The target is a DUF4431 domain-containing protein from Gammaproteobacteria.

Target sequence: MKTALVLLLLFNISAHSAECVSYIGTTVLAGKLTRHTFPEQPNYESIEKGDAAATYFFVSPHQPICVGEGKNNDGLEPAESEVTEIQLVFLDPKKSYHQLRPFLRKQVFCQGRIYHAHTGHHHSPVLLFDAECRPTHHSSGPARKAAQVRSM

Starting minibinder: MRYPGYDPEPSRAIGRRHLRRFVREHGDYDESDPAFEALLDRVLDAVAAGTDPEEIFELMRAAAGVPRSSRKIFIALIQ

Predicted complex (target, then binder):
Amino acid sequence: MKTALVLLLLFNISAHSAECVSYIGTTVLAGKLTRHTFPEQPNYESIEKGDAAATYFFVSPHQPICVGEGKNNDGLEPAESEVTEIQLVFLDPKKSYHQLRPFLRKQVFCQGRIYHAHTGHHHSPVLLFDAECRPTHHSSGPARKAAQVRSM
Amino acid sequence: MRYPGYDPEPSRAIGRRHLRRFVREHGDYDESDPAFEALLDRVLDAVAAGTDPEEIFELMRAAAGVPRSSRKIFIALIQ
């Protein structure tokens, strides 16, 4: 009894190790909001030589993350390890880039679905698809509502 | 640092999986029908050919019962 309890406690300590994120369901990533610019059409080679420039936003977690393998009858979404930046894919890019620009280089929470990269516009192994982001240091949330009521 | 030499190489199989998930979540189609797989091949070929994403979306509306409210998510998926 006591020996089995100690073993369970040791397993519980080991089970606190971070698990990889999943392709299934909604994921929240915390990290720094960053941006990068890449050469694109027609040659995907050099902006200076006339290729188009494309800028994307990323969330950069404080520690690298991993993504667990996704399997089904349609094929395989590969596992990924040591992911240091995750490209954000927005449904309304113009609006989202405008709203998020003030938070560049700041800490954010971003919520979305993990997708594996699948087009030439993708510049990280996995994406946060349908991404919505907000700052992580939001001290005015509950206190703001209380203050707003009092100022009426 | 940038991603020197990094360029994820998406595969047709991954893209097909994403389209199948999209139709499952947003459309109405019998996935066991062979015409469904042919539809996905047409979409994947059109994306690779650089076809206007709006035209590809209209194909999904006509063939897979995808509602207009899913336009933004579809276009984001294939770009």

All structures and binding effects described here came from computation, and none was measured.

The first candidate combined H18Y in the binder's helix 1 with L77F in helix 4, and was predicted to bind more tightly than the start. H18 had hydrogen-bonded to target E77 and H118 and rested against Y115 and H118. The larger tyrosine kept the E77 bond, reached the backbone of H116 with another, and lay against all four residues. Binder F77 retained target H118 and F129 but left Y115. Tyrosine's broad ring and hydroxyl plausibly suited this aromatic, polar patch, although the pose shifted and neither mutation was tested alone. The pair became the running best.

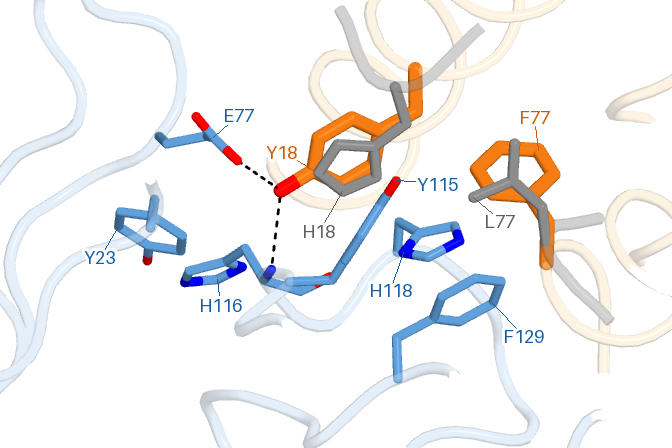
H18Y and L77F near target E77, Y115, H116, H118 and F129, with old side chains in gray, new ones in orange and target residues in blue. Each close-up shows one of several predicted models, with close polar atoms joined by dashes; a bond that most other predictions lack is treated as absent in the text.

M1Y and R2Y, in the binder's N-terminal loop, were together expected to reduce affinity sharply. Y1 settled against target F38 and P39 and made a backbone hydrogen bond to H123, while position 2 moved from F38 to Y44. Meanwhile, binder I73 and A76 lost their hold on target F129, and I73 also left L91. The new aromatic contacts may have come at the expense of helix 4's hydrophobic packing.

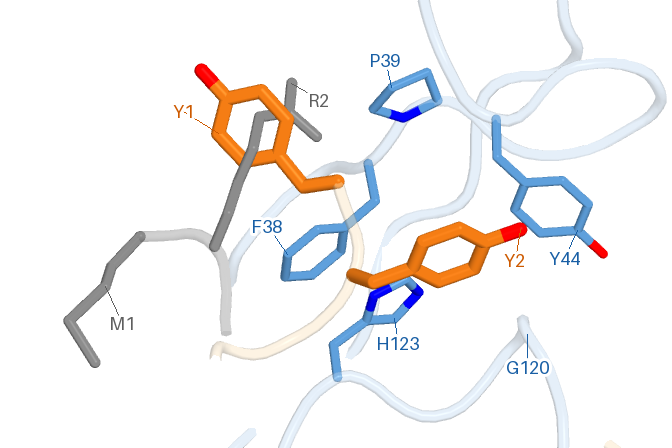
M1Y and R2Y near target F38, P39, Y44 and H123, with the old binder laid onto the new pose.

A49S, in helix 2, left predicted binding essentially unchanged. The alanine had only grazed target Q41, and the serine found no lasting partner for its hydroxyl. The mutation was not kept.

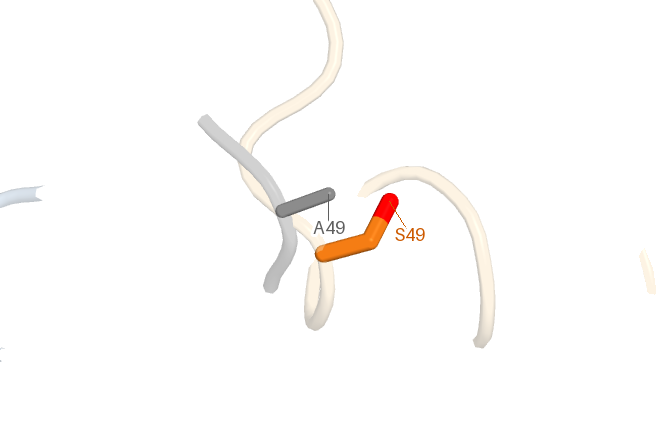
A49S, with no target residue close enough to be drawn.

With R17V in helix 1, the binder was predicted to bind far more weakly. The arginine had only brushed target L76, yet replacing it shifted the pose: V17 lay against target E48, binder V47 left T119, and I73 left L91 and F129. A short, branched valine has neither arginine's reach nor its charge and is less suited to a helix, any of which could have mattered.

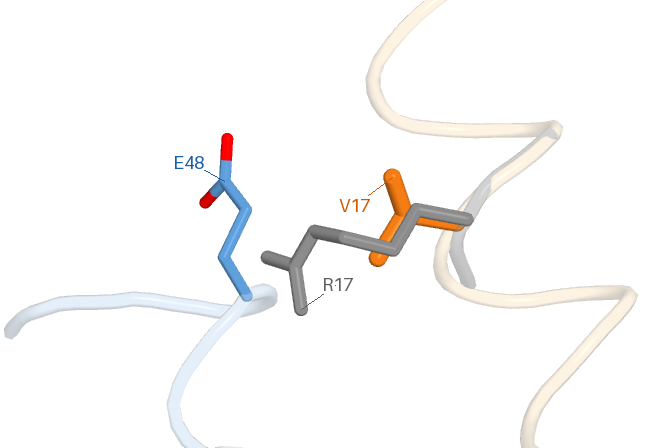
R17V and target E48, with the old binder laid onto the new pose.

The loop mutation Y6N had no appreciable effect on predicted affinity. Tyrosine had packed against target T119 and G120 and hydrogen-bonded to their backbone, whereas asparagine only skimmed G120, H122 and H123. A new bond from binder S11 to the backbone of target H118 may have offset the loss. Y6 stayed.

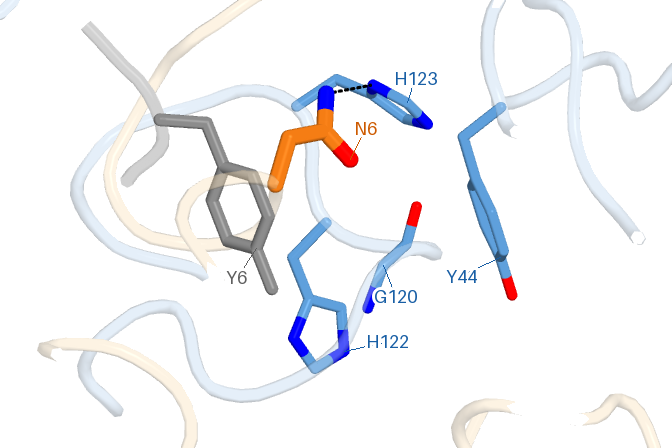
Y6N near target G120, H122 and H123, with the old binder laid onto the new pose.

Next came R68L and F77L, both in helix 4, which were predicted to strengthen binding. Back at its original position, leucine regained target Y115 while keeping F129 and the backbone bond to H118, suggesting that it fitted between the aromatic rings better than phenylalanine. Position 68 had no steady target contact with either side chain, though an indirect contribution could not be excluded. Both mutations entered the running best.

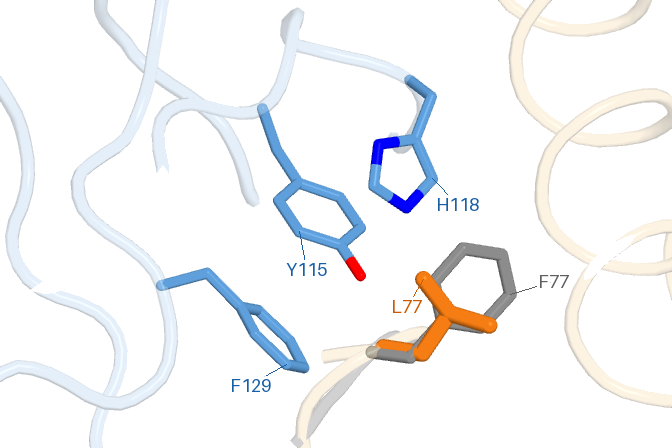
F77L beside target Y115, H118 and F129.

S11E, in helix 1, was expected to enhance affinity. Serine had touched only target H118, while the longer glutamate lay along A117, H118 and T119. Binder R2 also gained packing on target G120 and hydrogen bonds to the backbone of T119 and H122. No salt bridge appeared, so the benefit probably came from fuller coverage of this histidine-rich target loop. The candidate became the running best.

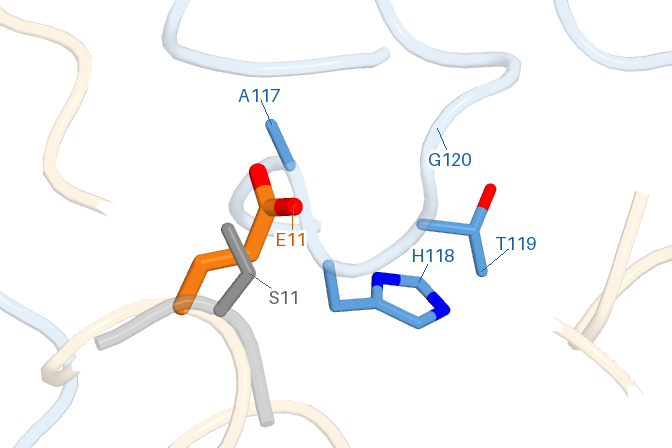
S11E against target A117, H118, T119 and G120.

Pairing R2F in the N-terminal loop with E11Q in helix 1 was predicted to impair binding. Glutamine preserved much of glutamate's role, contacting target A117 and H118 and bonding to the T119 backbone. Phenylalanine rested on H123 but, with no side-chain donor, could not replace arginine's bonds to T119 and H122. That made R2F the likelier cause, though the pair did not isolate it.

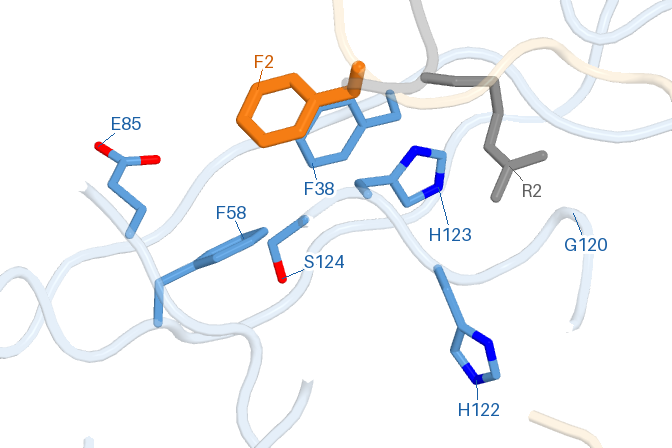
R2F near target F38, G120, H122, H123 and S124.

Predicted affinity held about level with the loop mutation Y3F. Phenylalanine covered target A117, H123, S124 and P125 as tyrosine had, and added H122. The ring apparently did the work and the hydroxyl was dispensable. The running best kept Y3.

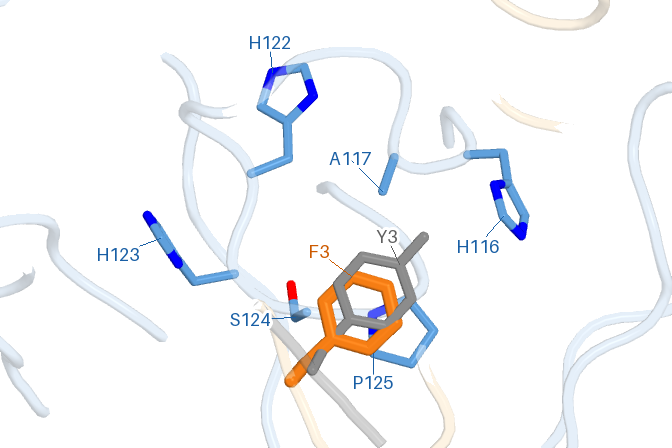
Y3F against target A117, H122, H123, S124 and P125.

A candidate carrying R24Y in helix 1 and I78L in helix 4 was predicted to weaken binding severely. R24 had formed a salt bridge with target D74, which tyrosine could not reproduce, while I78 had been only marginally in contact with T119 and H121. The variant could not be placed reliably on the target, so its contacts were unknown and the lost charge pair was only a likely explanation.

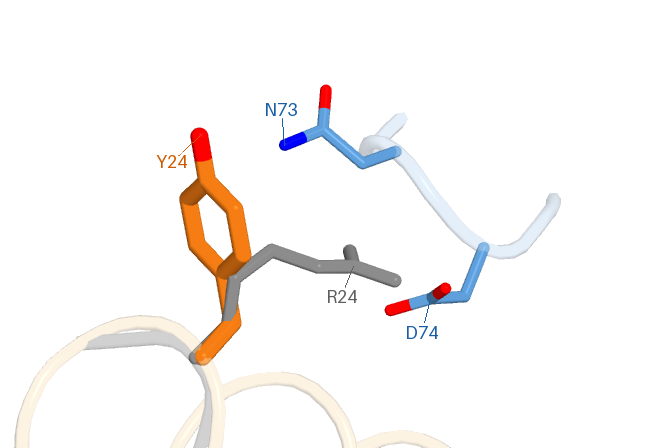
R24Y near target N73 and D74, with the variant laid onto the earlier design's pose.

Y3W in the loop and E11L in helix 1 were predicted to bind about as tightly as the running best, and were not adopted. Tryptophan covered the same four target residues as tyrosine, and leucine retained A117 and H118 but not T119. Binder R2 traded its bond to target T119 for bonds to G120 and H123. At least in this pairing, position 3 accepted a larger ring and position 11 needed no charge.

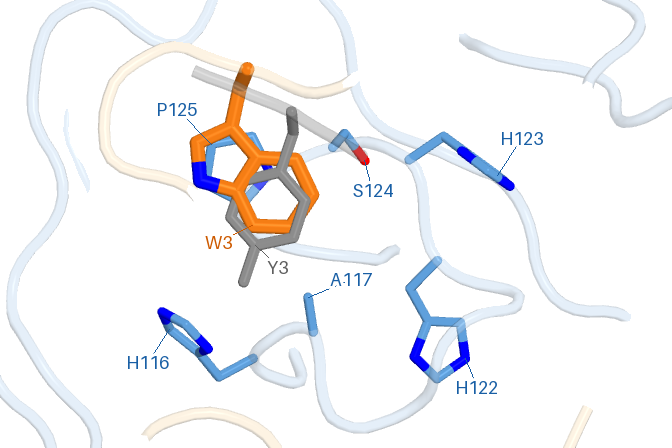
Y3W against target A117, H123, S124 and P125.

The loop mutation P4A, together with E11D in helix 1, was expected to reduce affinity greatly. Position 4 remained peripheral, grazing target H36 instead of P125. Aspartate made none of glutamate's contacts with A117, H118 and T119, the pose shifted, and binder R2 let go of target T119, G120 and H122. Aspartate may have been too short and too poor a helix former, but removing proline could also have loosened the binder's loop.

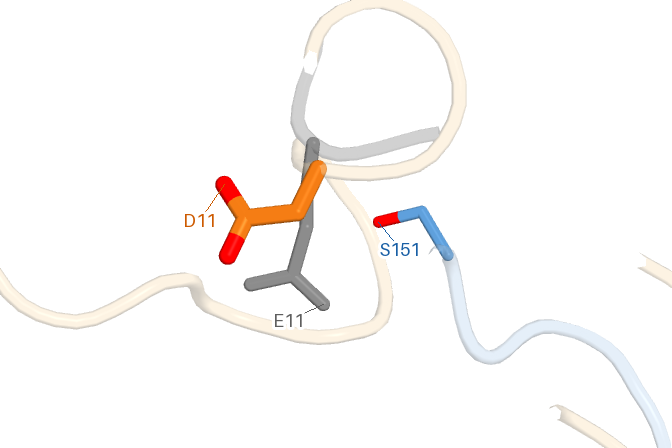
E11D and target S151, with the old binder laid onto the new pose.

R21E, in helix 1, was predicted to diminish binding drastically. The arginine had hydrogen-bonded to target Y115 while sitting near the like charge of R113, so charge reversal could have looked attractive. However, no dependable bound pose emerged. The Y115 bond may have been important, or glutamate may have been repelled by the target's acidic D74 and E77.

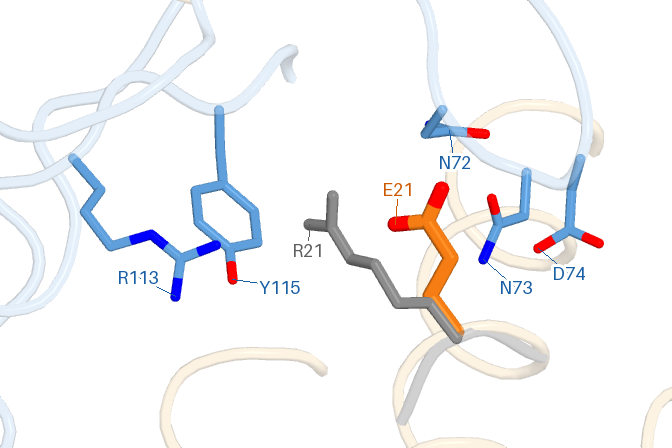
R21E near target D74, R113 and Y115, with the variant laid onto the earlier design's pose.

K72E, in helix 4, made little difference to predicted binding. The lysine had formed a salt bridge with target D92 in the starting design, but in the running best it only brushed L91 and D92. Glutamate likewise grazed L91. Charge seemed unimportant at this edge, and K72 was retained.

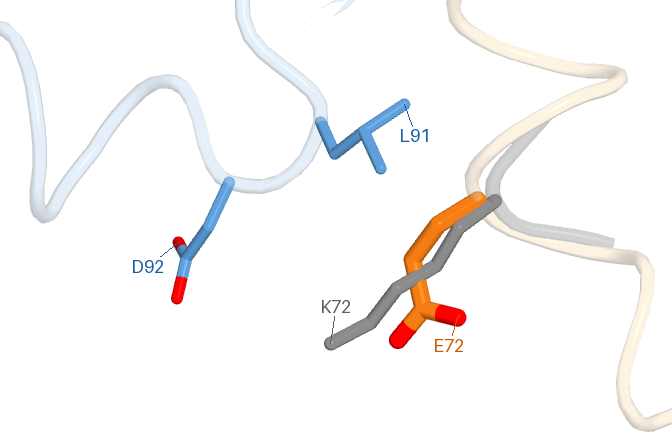
K72E beside target L91 and D92.

Combining Y3Q in the loop with R17Q in helix 1 was predicted to impair binding heavily. Glutamine 3 lost all the ring's packing on target A117 and H123 to P125. R17 had by then lain along D74 and G75 and bonded to the L76 backbone, whereas glutamine scarcely reached L76. Binder R2, R21 and I73 also lost contacts with target G120, Y115 and L91, respectively. With two anchors removed together, their shares could not be separated.

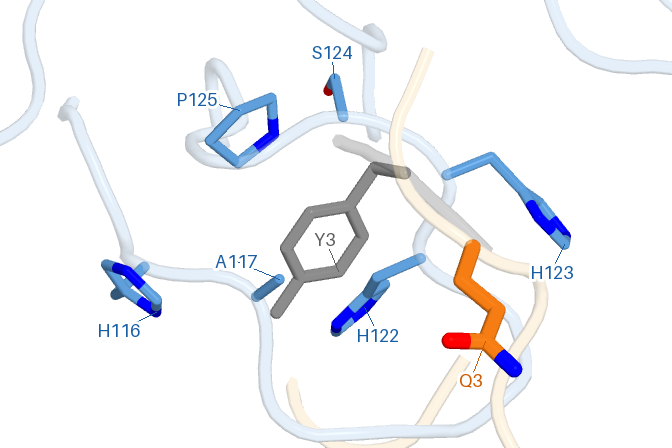
Y3Q near target A117, H123, S124 and P125.

For R20A, in helix 1, the prediction was much weaker binding. Neither side chain made steady target contact, so direct contacts did not explain the result. The pose nevertheless shifted, separating binder R21 from target Y115, I73 from L91 and A76 from F129. R20 had paired with target D74 in the starting design, and its charge may still have helped orient the helix.

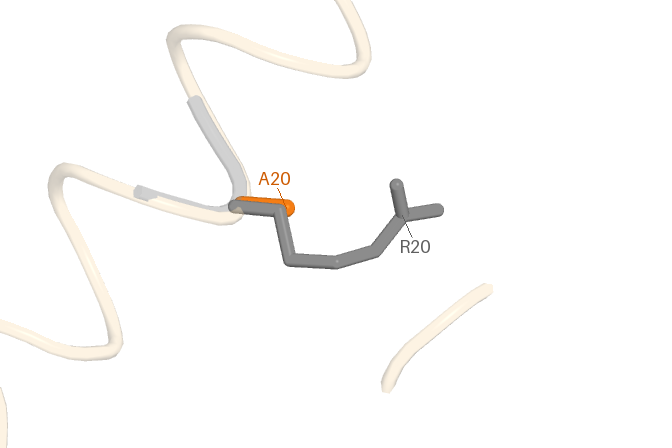
R20A, with the old binder laid onto the new pose and no target residue close enough to be drawn.

One helical turn further on, R24A was also expected to reduce affinity steeply. Alanine could not form the salt bridge to target D74, and no trustworthy pose was found. This single mutation showed that losing R24 was enough for a large predicted loss, consistent with the earlier R24Y candidate.

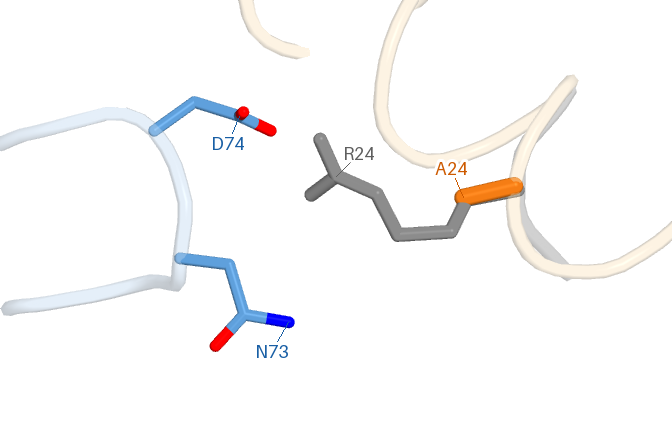
R24A near target N73 and D74, with the variant laid onto the earlier design's pose.

R17T in helix 1 and A48E in helix 2 were together predicted to weaken binding profoundly. A48 had been only in fleeting contact with target Y44, while R17 had engaged D74, G75 and L76. The variant's position on the target was too uncertain to assign contacts. A48E may have contributed, but the losses with valine, glutamine and threonine all fitted a need for arginine's length and charge at position 17.

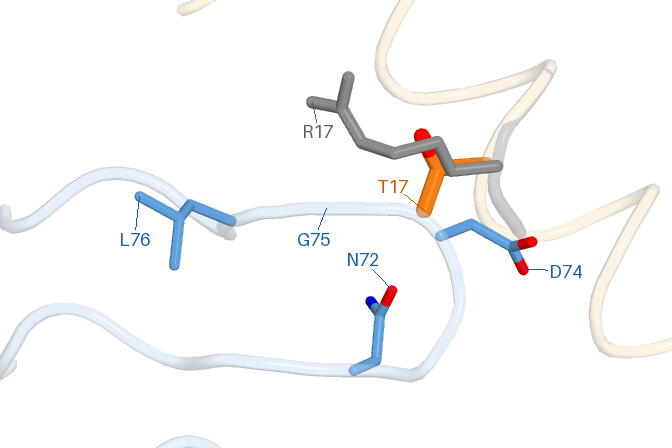
R17T near target D74, G75 and L76, with the variant laid onto the earlier design's pose.

L77I, in helix 4, was predicted to diminish binding. Isoleucine kept target F129 and the backbone bond to H118 but lost Y115, and binder I73 slipped off target L91. Since the two side chains are the same size, isoleucine's branching next to the backbone probably made the poorer fit.

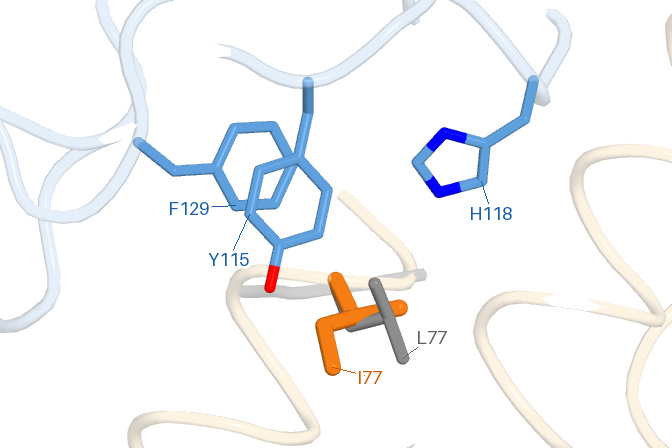
L77I beside target Y115, H118 and F129.

The best design overall was therefore the candidate that introduced S11E. It differed from the start by S11E, H18Y and R68L, had a confidently modelled interface, and was predicted to bind far more tightly.

Final minibinder: MRYPGYDPEPERAIGRRYLRRFVREHGDYDESDPAFEALLDRVLDAVAAGTDPEEIFELMRAAAGVPLSSRKIFIALIQ

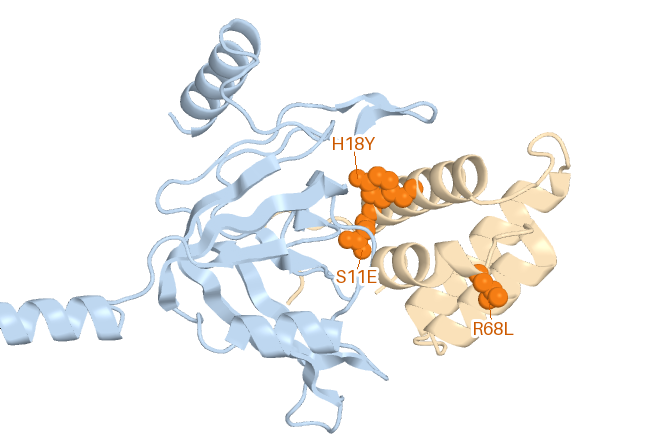
The final complex, with the target in pale blue, the binder in pale orange and side chains that differ from the start as orange spheres.

The predictions favored a basic helix 1 facing the target's D74 to E77 stretch. Binder R17 lay along this stretch, R24 paired with target D74, R21 bonded to Y115, and R20 mattered without a steady contact. Beside them, binder Y18 supplied a ring and hydrogen bonds to the patch formed by target E77, Y115, H116 and H118, with I14 packing on P78, H116 and H118.

Along the target's A117 to P125 loop, the predictions favored a hydrogen-bond donor such as arginine at binder position 2, an aromatic ring at 3, and a side chain with the reach of glutamate or leucine at 11. The hydrophobic patch of target L91, Y115 and F129 was best served by binder I73, A76 and L77, while positions 6, 49 and 72 tolerated the changes tried. The models argued against replacing any of R17, R20, R21 and R24, against isoleucine at 77, and, less certainly, against aspartate at 11 or N-terminal aromatics that drew helix 4 off its patch.